# Mutating a minibinder against a winged helix-turn-helix protein

The site on this winged helix-turn-helix domain-containing protein from Serratia fonticola poses a mixed chemical problem. Its strand and loop backbone offers polar groups that need hydrogen-bond partners when water is displaced, while the nonpolar side chains beside them need a surface of complementary shape.

Target sequence: MSFKVVSLNETQSRLLTCLLTNRTSAVIYKDDIMKSVWDEFNLSSSNQRLWQTVNELRKKLSFIGLPDDFIANVRGMGYALNNSKIGSLHIT

Starting binder, 86 residues: MKFSDLFSKEQLSKFSKEQLKLYEKLFEKIQKIAKEALGLDLDKYNIALFTDENSLAVIAVSADKNDPTGWLFQIDAEKDEFEIEQ

Predicted structure:
């Protein structure tokens, strides 16, 4: 039996919360993500910071066994969650 | 909280009785370790659960924007390994 635990920093936690809250959307637009994760907290945002944070979050999710495409790119527009291969999501 | 409480009846019908027993056990263990080792009460978090054969992954993200903490857990019943980091 193996056990893994990973903590998220504040930006990673807000990013994942944003994606999970909008998990049924065909596209979660990158401008909306940058607003909710950075701009609303008086932090500078950019496409580069978003790409880097998504990439870091992907590595942590892969470490706990989620597929590499759990956070899917929607070319030029943003992201979506690939929840068809995964068990249930429950957001309280 | 119980694993089965977080799914609809339709979703639960996709699991065998043996799988449900396993996932209840694994989820209970994750919640116990989170509380005892990390001081985390997962009842206070927004929870996403992911199953894959003999493993359970948990995403726990805080609902409080003023305390944006998040944790990822995974437990695998068939692997004989400890990985404790980050």
């Amino acid at each position: 039996m193996s056990f893994k635990v990973v903590s998220l920093n504040e930006t990673q936690s807000r990013l994942l919360t944003c994606l999970l809250t909008n998990r049924t959307s065909a596209v979660i637009y990158k401008d909306d993500i940058m607003k909710s994760v950075w701009d609303e907290f008086n932090l500078s945002s950019s496409n580069q910071r978003l790409w880097q944070t998504v990439n870091e979050l992907r590595k942590k999710l892969s470490f706990i066994g989620l597929p590499d495409d759990f956070i899917a790119n929607v070319r030029g527009m943003g992201y979506a969650l690939n929840n068809s291969k995964i068990g249930s999501l429950h957001i309280t | 909280m119980k694993f089965s409480d977080l799914f609809s009846k339709e979703q639960l019908s996709k699991f065998s009785k043996e799988q449900l027993k396993l996932y209840e056990k694994l989820f209970e263990k994750i919640q116990k370790i989170a509380k005892e080792a990390l001081g985390l009460d997962l009842d206070k978090y927004n929870i996403a659960l992911f199953t894959d054969e003999n493993s359970l992954a948990v995403i726990a993200v805080s609902a409080d924007k003023n305390d944006p903490t998040g944790w990822l857990f995974q437990i695998d019943a068939e692997k004989d390994e400890f990985e404790i980091e980050q």

All structures and outcomes here are computed, and none is measured by experiment.

In the starting model, the binder's third strand pairs with the target's N-terminal strand: binder G70, L72, Q74 and D76 form backbone hydrogen bonds with target L8, V6, K4 and S2, respectively. Binder F50, I59 and L72 cover the neighboring hydrophobic surface. Each step mutates the template, the best design so far, which is initially the starting binder. Mutations always refer to binder positions.

## Step 1: F7Y/L26V/E85D

The sequence containing F7Y/L26V/E85D is predicted to bind the target far more loosely. The binder adopts another pose, in which Y7 lies against target S7, whereas F7 met target S88. The shortened acid D85 now hydrogen-bonds to target S88, and V26 loses the marginal contact L26 had with target M1. The rearrangement cannot be assigned to one mutation, and the template is unchanged.

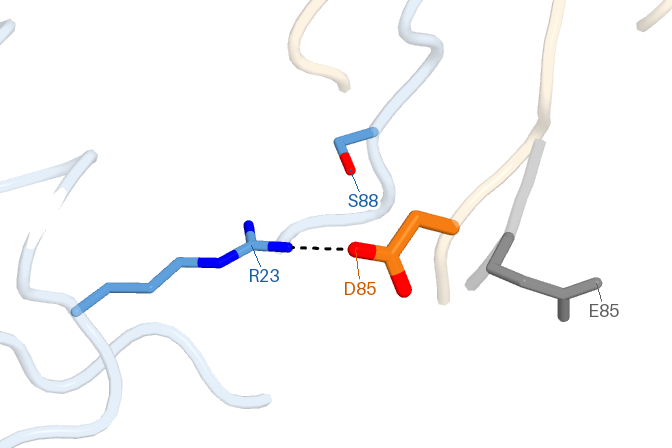
E85D near target R23 and S88, with the old binder overlaid on the new pose, the old side chain gray, the new one orange and target residues blue. In every panel, a dashed line is a polar contact in that particular model; only those that persist from model to model count as bonds in the text.

## Step 2: G70M/E81S/E83L

G70M/E81S/E83L on the target: a large predicted impairment. In the template, G70 and E83 pair through their backbones with target L8 and F3, and E81 is peripheral. The variant cannot be placed reliably, so its contacts are unknown. Methionine may crowd a position where glycine needs no side-chain room, but this is not tested alone. The set is discarded.

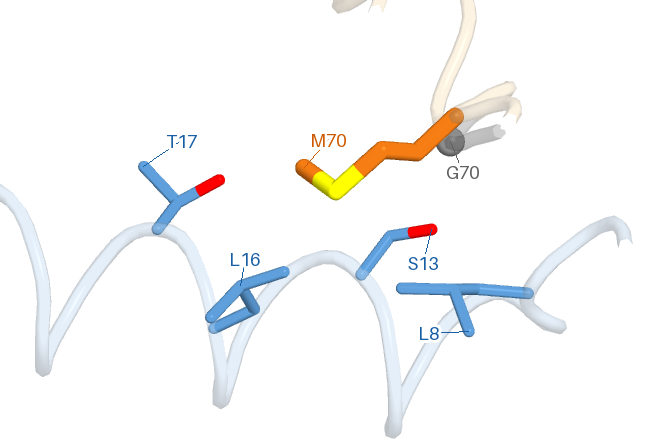
G70M with target L8, S13, L16 and T17.

## Step 3: F50Y/A57K/D76P

For the F50Y/A57K/D76P variant, the computed verdict is a roughly equivalent binder. Y50 retains target L66 and F70 but exchanges target I86 and L89 for P67 and K85. The long K57 side chain rests along target I64, G65 and L66, a patch that alanine hardly reaches. P76, lacking an amide hydrogen, loses the backbone bond to target S2 and instead sits against target M1, S2 and F3. Gains and losses may cancel, and the template is retained.

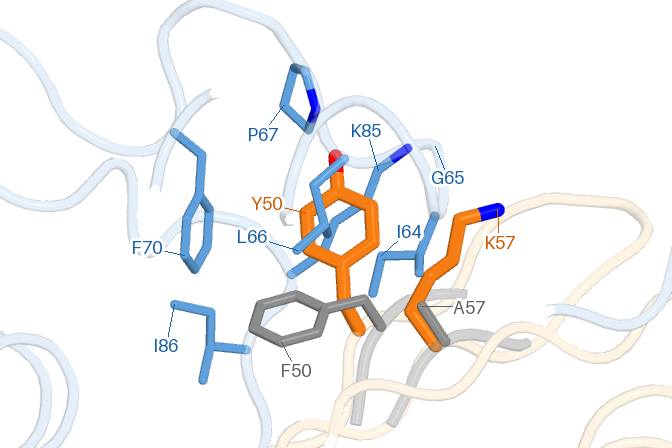
F50Y and A57K with target I64, G65, L66, P67, F70, K85 and I86.

## Step 4: F50I/V58I

The binder is changed by F50I/V58I, and the predicted outcome is a steep decline in binding. In an altered pose, I50 meets target S13 and L16, away from the target L66, F70, I86 and L89 cluster that F50 occupies. Position 58 loses its faint contact with target I64. Since tyrosine is tolerated in step 3, the cluster may prefer a broad aromatic ring to a branched aliphatic group, although V58I could contribute. Neither mutation is kept.

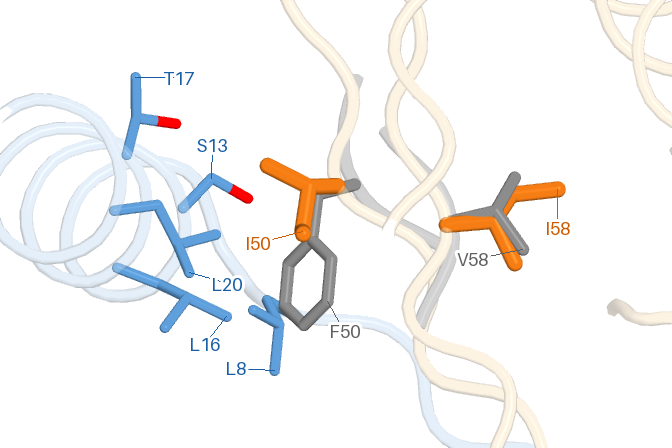
F50I and V58I near target L8, S13, L16, T17 and L20, with the old binder overlaid on the new pose.

## Step 5: F7M/A77P/E81S

F7M/A77P/E81S seems to diminish predicted affinity. The binder docks differently: position 7 moves from target S88 to S7, and position 81 leaves the target's N-terminus to hydrogen-bond with target T92. Where A77 grazed target M1, P77 has no lasting partner. Proline may restrict the loop following the pairing strand, but its effect is not isolated. The template stands.

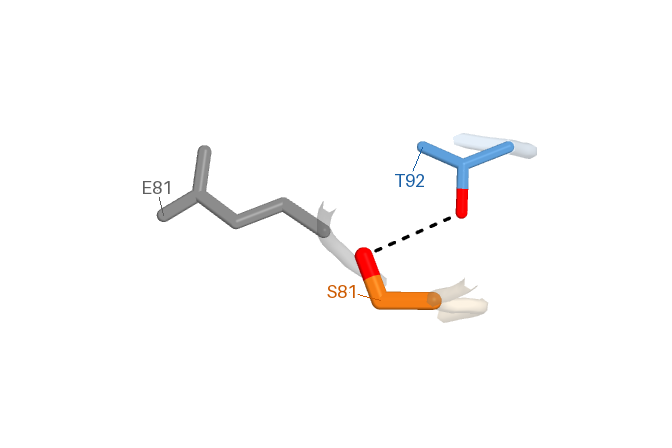
E81S near target T92, with the old binder overlaid on the new pose.

## Step 6: F7Y/E81I/E83D

With F7Y/E81I/E83D, modelled affinity is diminished versus the template. Y7 keeps target S88 and adds G87. I81 gains backbone bonds with target M1 and F3, while D83 adds one with target V5 but stops packing against target K4. Elsewhere, binder F50 and I59 lose target L89 and L61, respectively. Given the added hydrogen bonds, the contacts do not readily explain the decline. The set is dropped.

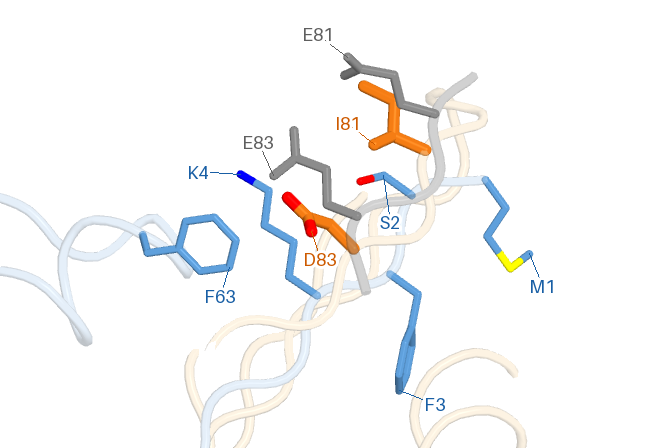
E83D and E81I with target M1, S2, F3, K4 and F63.

## Step 7: F73I/I75R

The sequence containing F73I/I75R is expected to bind much more loosely. In the template, both positions contact the ring of target F3. The smaller I73 keeps only target V5, while R75 keeps target F3 but loses M1, as does binder K29. Removing an aromatic partner and introducing a charge probably both suit this nonpolar patch poorly, though their shares are unknown. Neither is adopted.

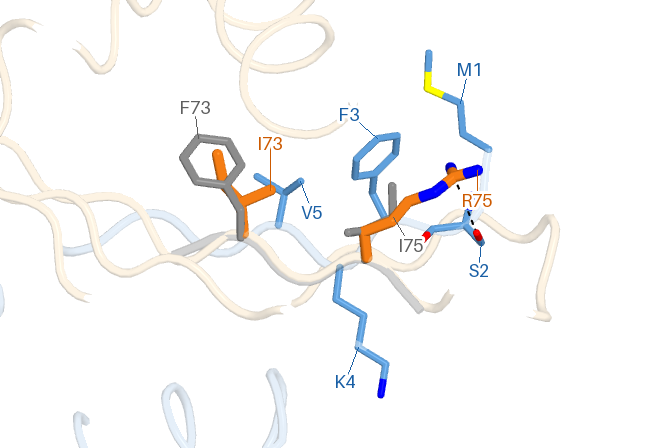
I75R and F73I with target M1, S2, F3, K4 and V5.

## Step 8: L6K/Y45F/L49F

L6K/Y45F/L49F on the target: probable impairment, by prediction. Position 6 shifts from target H90 to T92, and F45, without the tyrosine hydroxyl, no longer hydrogen-bonds to target T92. F49 gains a backbone bond with target H90, where leucine only skimmed target S88 and L89. That gain apparently fails to offset the other changes along the target's C-terminal tail, and the template remains.

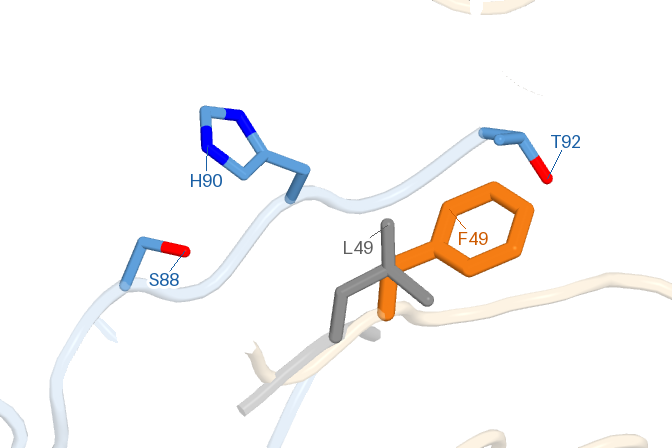
L49F with target S88, H90 and T92.

## Step 9: T51P/K79G

For the T51P/K79G variant, the computed verdict is a severely impaired binder. The pose changes, and position 79 gives up backbone bonds with target M1 and S2 for a glancing approach to target I91 and T92. Position 51 drifts from near target G87 to near S13. Proline may disturb the binder's first strand, and glycine may loosen its loop. Both are rejected.

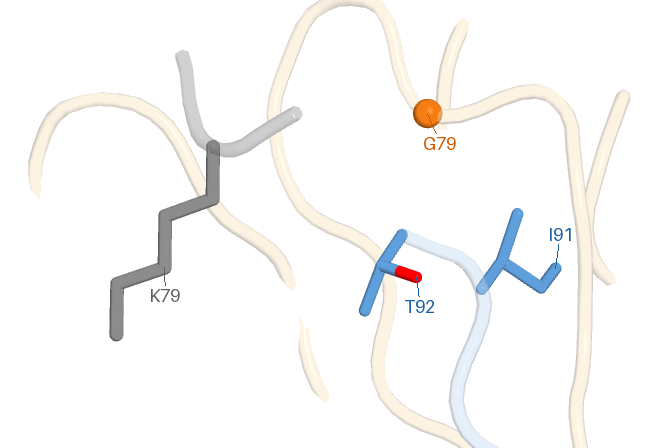
K79G near target I91 and T92, with the old binder overlaid on the new pose.

## Step 10: I59T/K79G

The change I59T/K79G brings a large decline in predicted binding. Here G79 preserves the backbone bonds with target M1 and S2, and binder E85 gains one with target S7. T59 holds target L16 but loses L61. That contact also disappears at no net cost in step 3, so a polar hydroxyl among leucines is a more plausible cause, possibly compounded by glycine's flexibility. The template is kept.

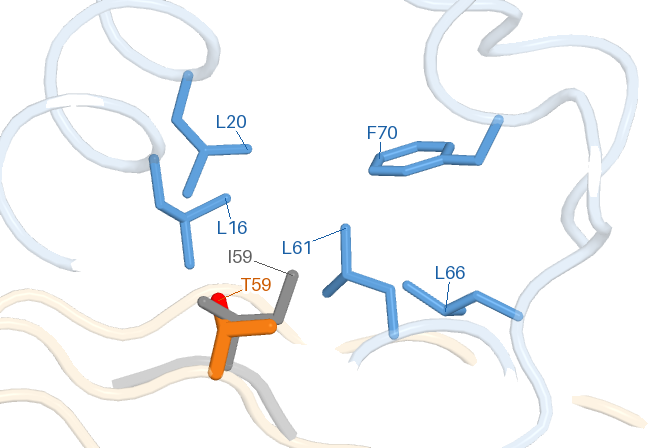
I59T with target L16, L20, L61, L66 and F70.

## Step 11: V58F/K79G

V58F/K79G seems to diminish affinity in the model. The binder is repositioned, with G79 detached from target M1 and S2 and only brushing target I91 and T92. Despite its size, F58 makes no persistent contact, whereas valine lay just within reach of target I64. Added bulk here appears to offer the interface nothing, and the pair is set aside.

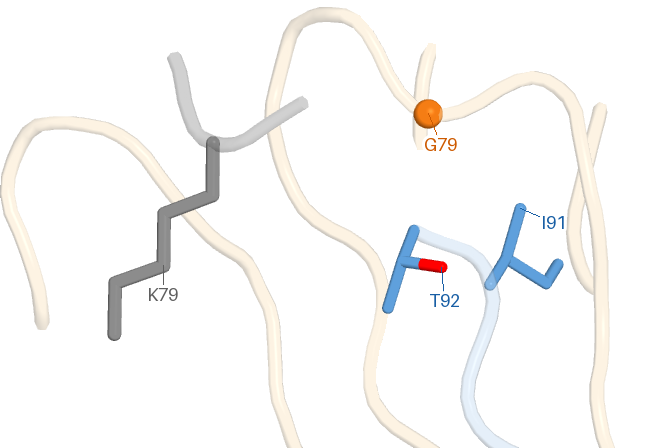
K79G beside target I91 and T92, with the old binder superimposed on the new pose.

## Step 12: L72Y/D76M

With L72Y/D76M, predicted affinity is greatly diminished versus the template. L72 normally bonds to the backbone of target V6 and nests among target V6, L8, K60, L61 and I64. In the new pose, both mutated positions pair with the target's C-terminal tail: Y72 with G87 and L89, and M76 with I91 in place of S2. Tyrosine may be too large or polar for the leucine site. Neither mutation advances.

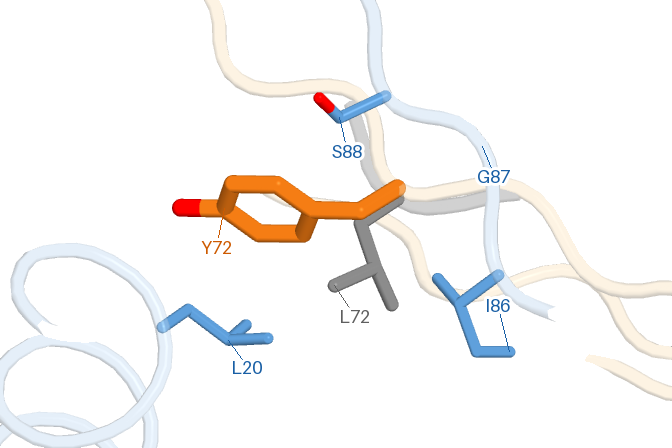
L72Y near target L20, I86, G87 and S88, with the old binder overlaid on the new pose.

## Step 13: K79G/Q86N

The sequence containing K79G/Q86N is predicted to bind more loosely. The pose shifts, again separating position 79 from target M1 and S2, and the binder's last residue trades a slight contact with target S7 for one with G87. All four variants carrying K79G fare worse, which suggests that loop flexibility is costly, although the mutation never appears alone. The template is unchanged.

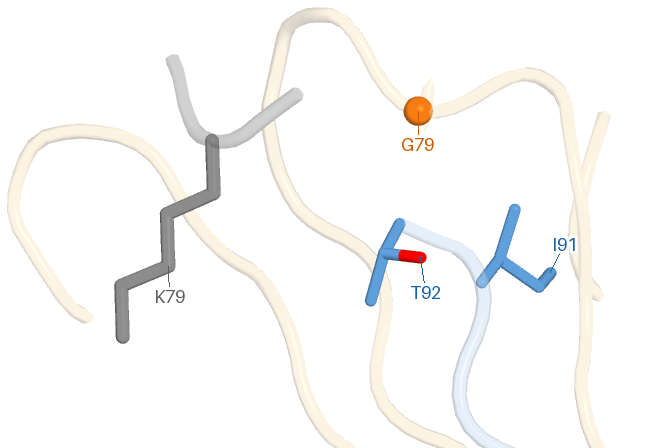
K79G with target I91 and T92, the old binder being laid over the new pose.

## Step 14: L72V/Q86N

L72V/Q86N on the target: an expected impairment. V72 maintains the backbone bond with target V6 and most of leucine's packing, but no longer reaches target K60. N86, like glutamine, scarcely meets target S7. New hydrogen bonds from binder L6 and L49 to the target's tail do not rescue the variant, which is dropped. Together with step 12, this suggests a site that valine underfills and tyrosine overfills.

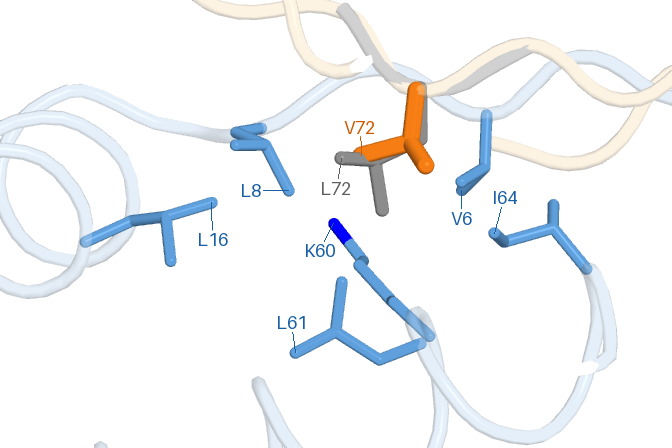
L72V with target V6, L8, L16, K60, L61 and I64.

## Step 15: F7M/L49A/E81D

For the F7M/L49A/E81D variant, the modelled verdict is a strongly impaired binder. Positions 7 and 49 leave the region of target S88 and make only tenuous contact around target V6, S7 and L8. D81 moves the opposite way, from the target's N-terminus to a backbone bond with target T92. Smaller hydrophobic side chains may support the original pose less well, but the cause is unresolved. None is carried forward.

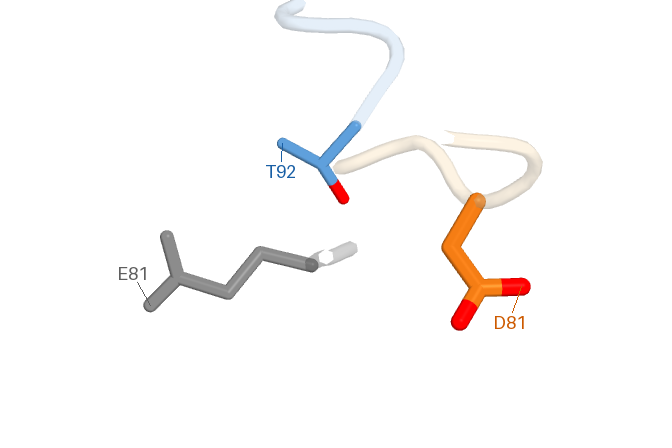
E81D near target T92, with the old binder overlaid on the new pose.

## Step 16: L20I/I30L/D76S

The binder is changed by L20I/I30L/D76S, and the predicted outcome is an improvement in binding. In the second helix, L30 settles against target F3, which isoleucine only grazed, perhaps because branching farther from the backbone fits the ring better. I20, like the leucine it replaces, has no stable target contact.

S76 keeps the backbone bond with target S2 while removing a charge near the nonpolar target M1 and F3. Binder Q74 gains a hydrogen bond to the backbone of target I64, although F50 loses target L89 and L72 loses its packing against target V6. No mutation can be credited alone, and all three enter the new template.

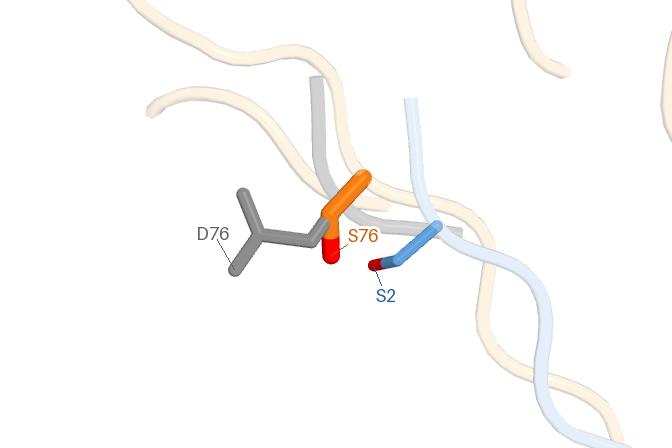
D76S with target S2.

## Step 17: T69Q/E85Q

T69Q/E85Q seems to enhance predicted affinity over the new template. Q69 loses threonine's hydrogen bond with target S13, but neighboring G70 takes one up. Binder V61 gains contact with target L16, and L72 recovers its packing against target V6. Position 85 loses its charge and has no consistent target contact before or after. Neither glutamine's own contacts explain the gain, which may reflect an adjustment around the pairing strand. Both join the template.

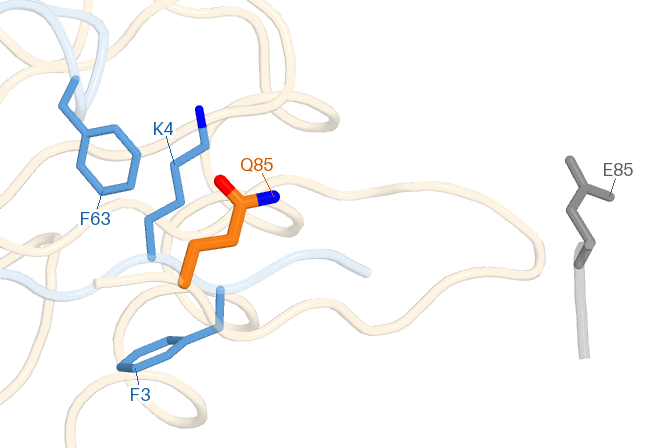
E85Q with target F3, K4 and F63.

## The best design: L20I/I30L/T69Q/D76S/E85Q

The template from step 17 is the best design overall. It is predicted to bind better than the starting binder, and its interface is modelled with confidence.

Final sequence: MKFSDLFSKEQLSKFSKEQIKLYEKLFEKLQKIAKEALGLDLDKYNIALFTDENSLAVIAVSADKNDPQGWLFQISAEKDEFEIQQ

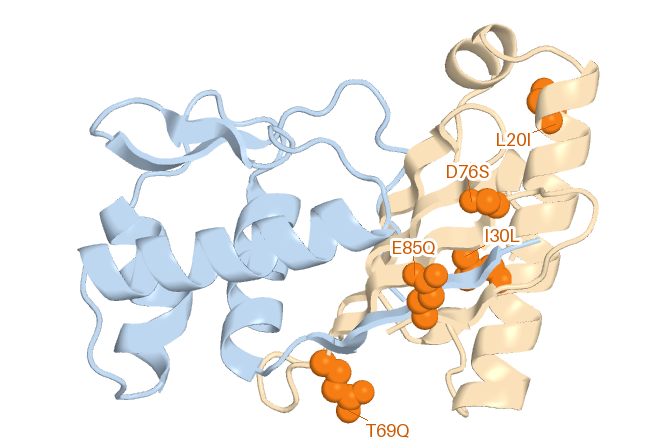
The final complex, with the target pale blue, the binder pale orange and the side chains that differ from the start as orange spheres.

## What the target wants from a binder

The predictions favor a strand that pairs with target L8, V6, K4 and S2 through binder positions 70, 72, 74 and 76, supported by closely fitted nonpolar side chains. These are leucine at 72 against target L8, L61 and I64, isoleucine at 59 against target L16, L61 and F70, and an aromatic ring at 50 against target L66 and F70. Target F3 is best surrounded by hydrophobic residues, here binder L30, I33, F73 and I75. The best model also retains glycine at 70 and has neutral polar residues at 69, 76 and 85.

The predictions disfavor resizing L72, placing polar or charged groups at 59 or 75, replacing the rings at 7, 50 or 73 with aliphatic groups, and putting glycine at 79. Each preference is inferred from combined mutations. Extra backbone bonds along the target's C-terminal tail are no assurance of better predicted binding, particularly when the binder leaves the target's N-terminal strand to make them.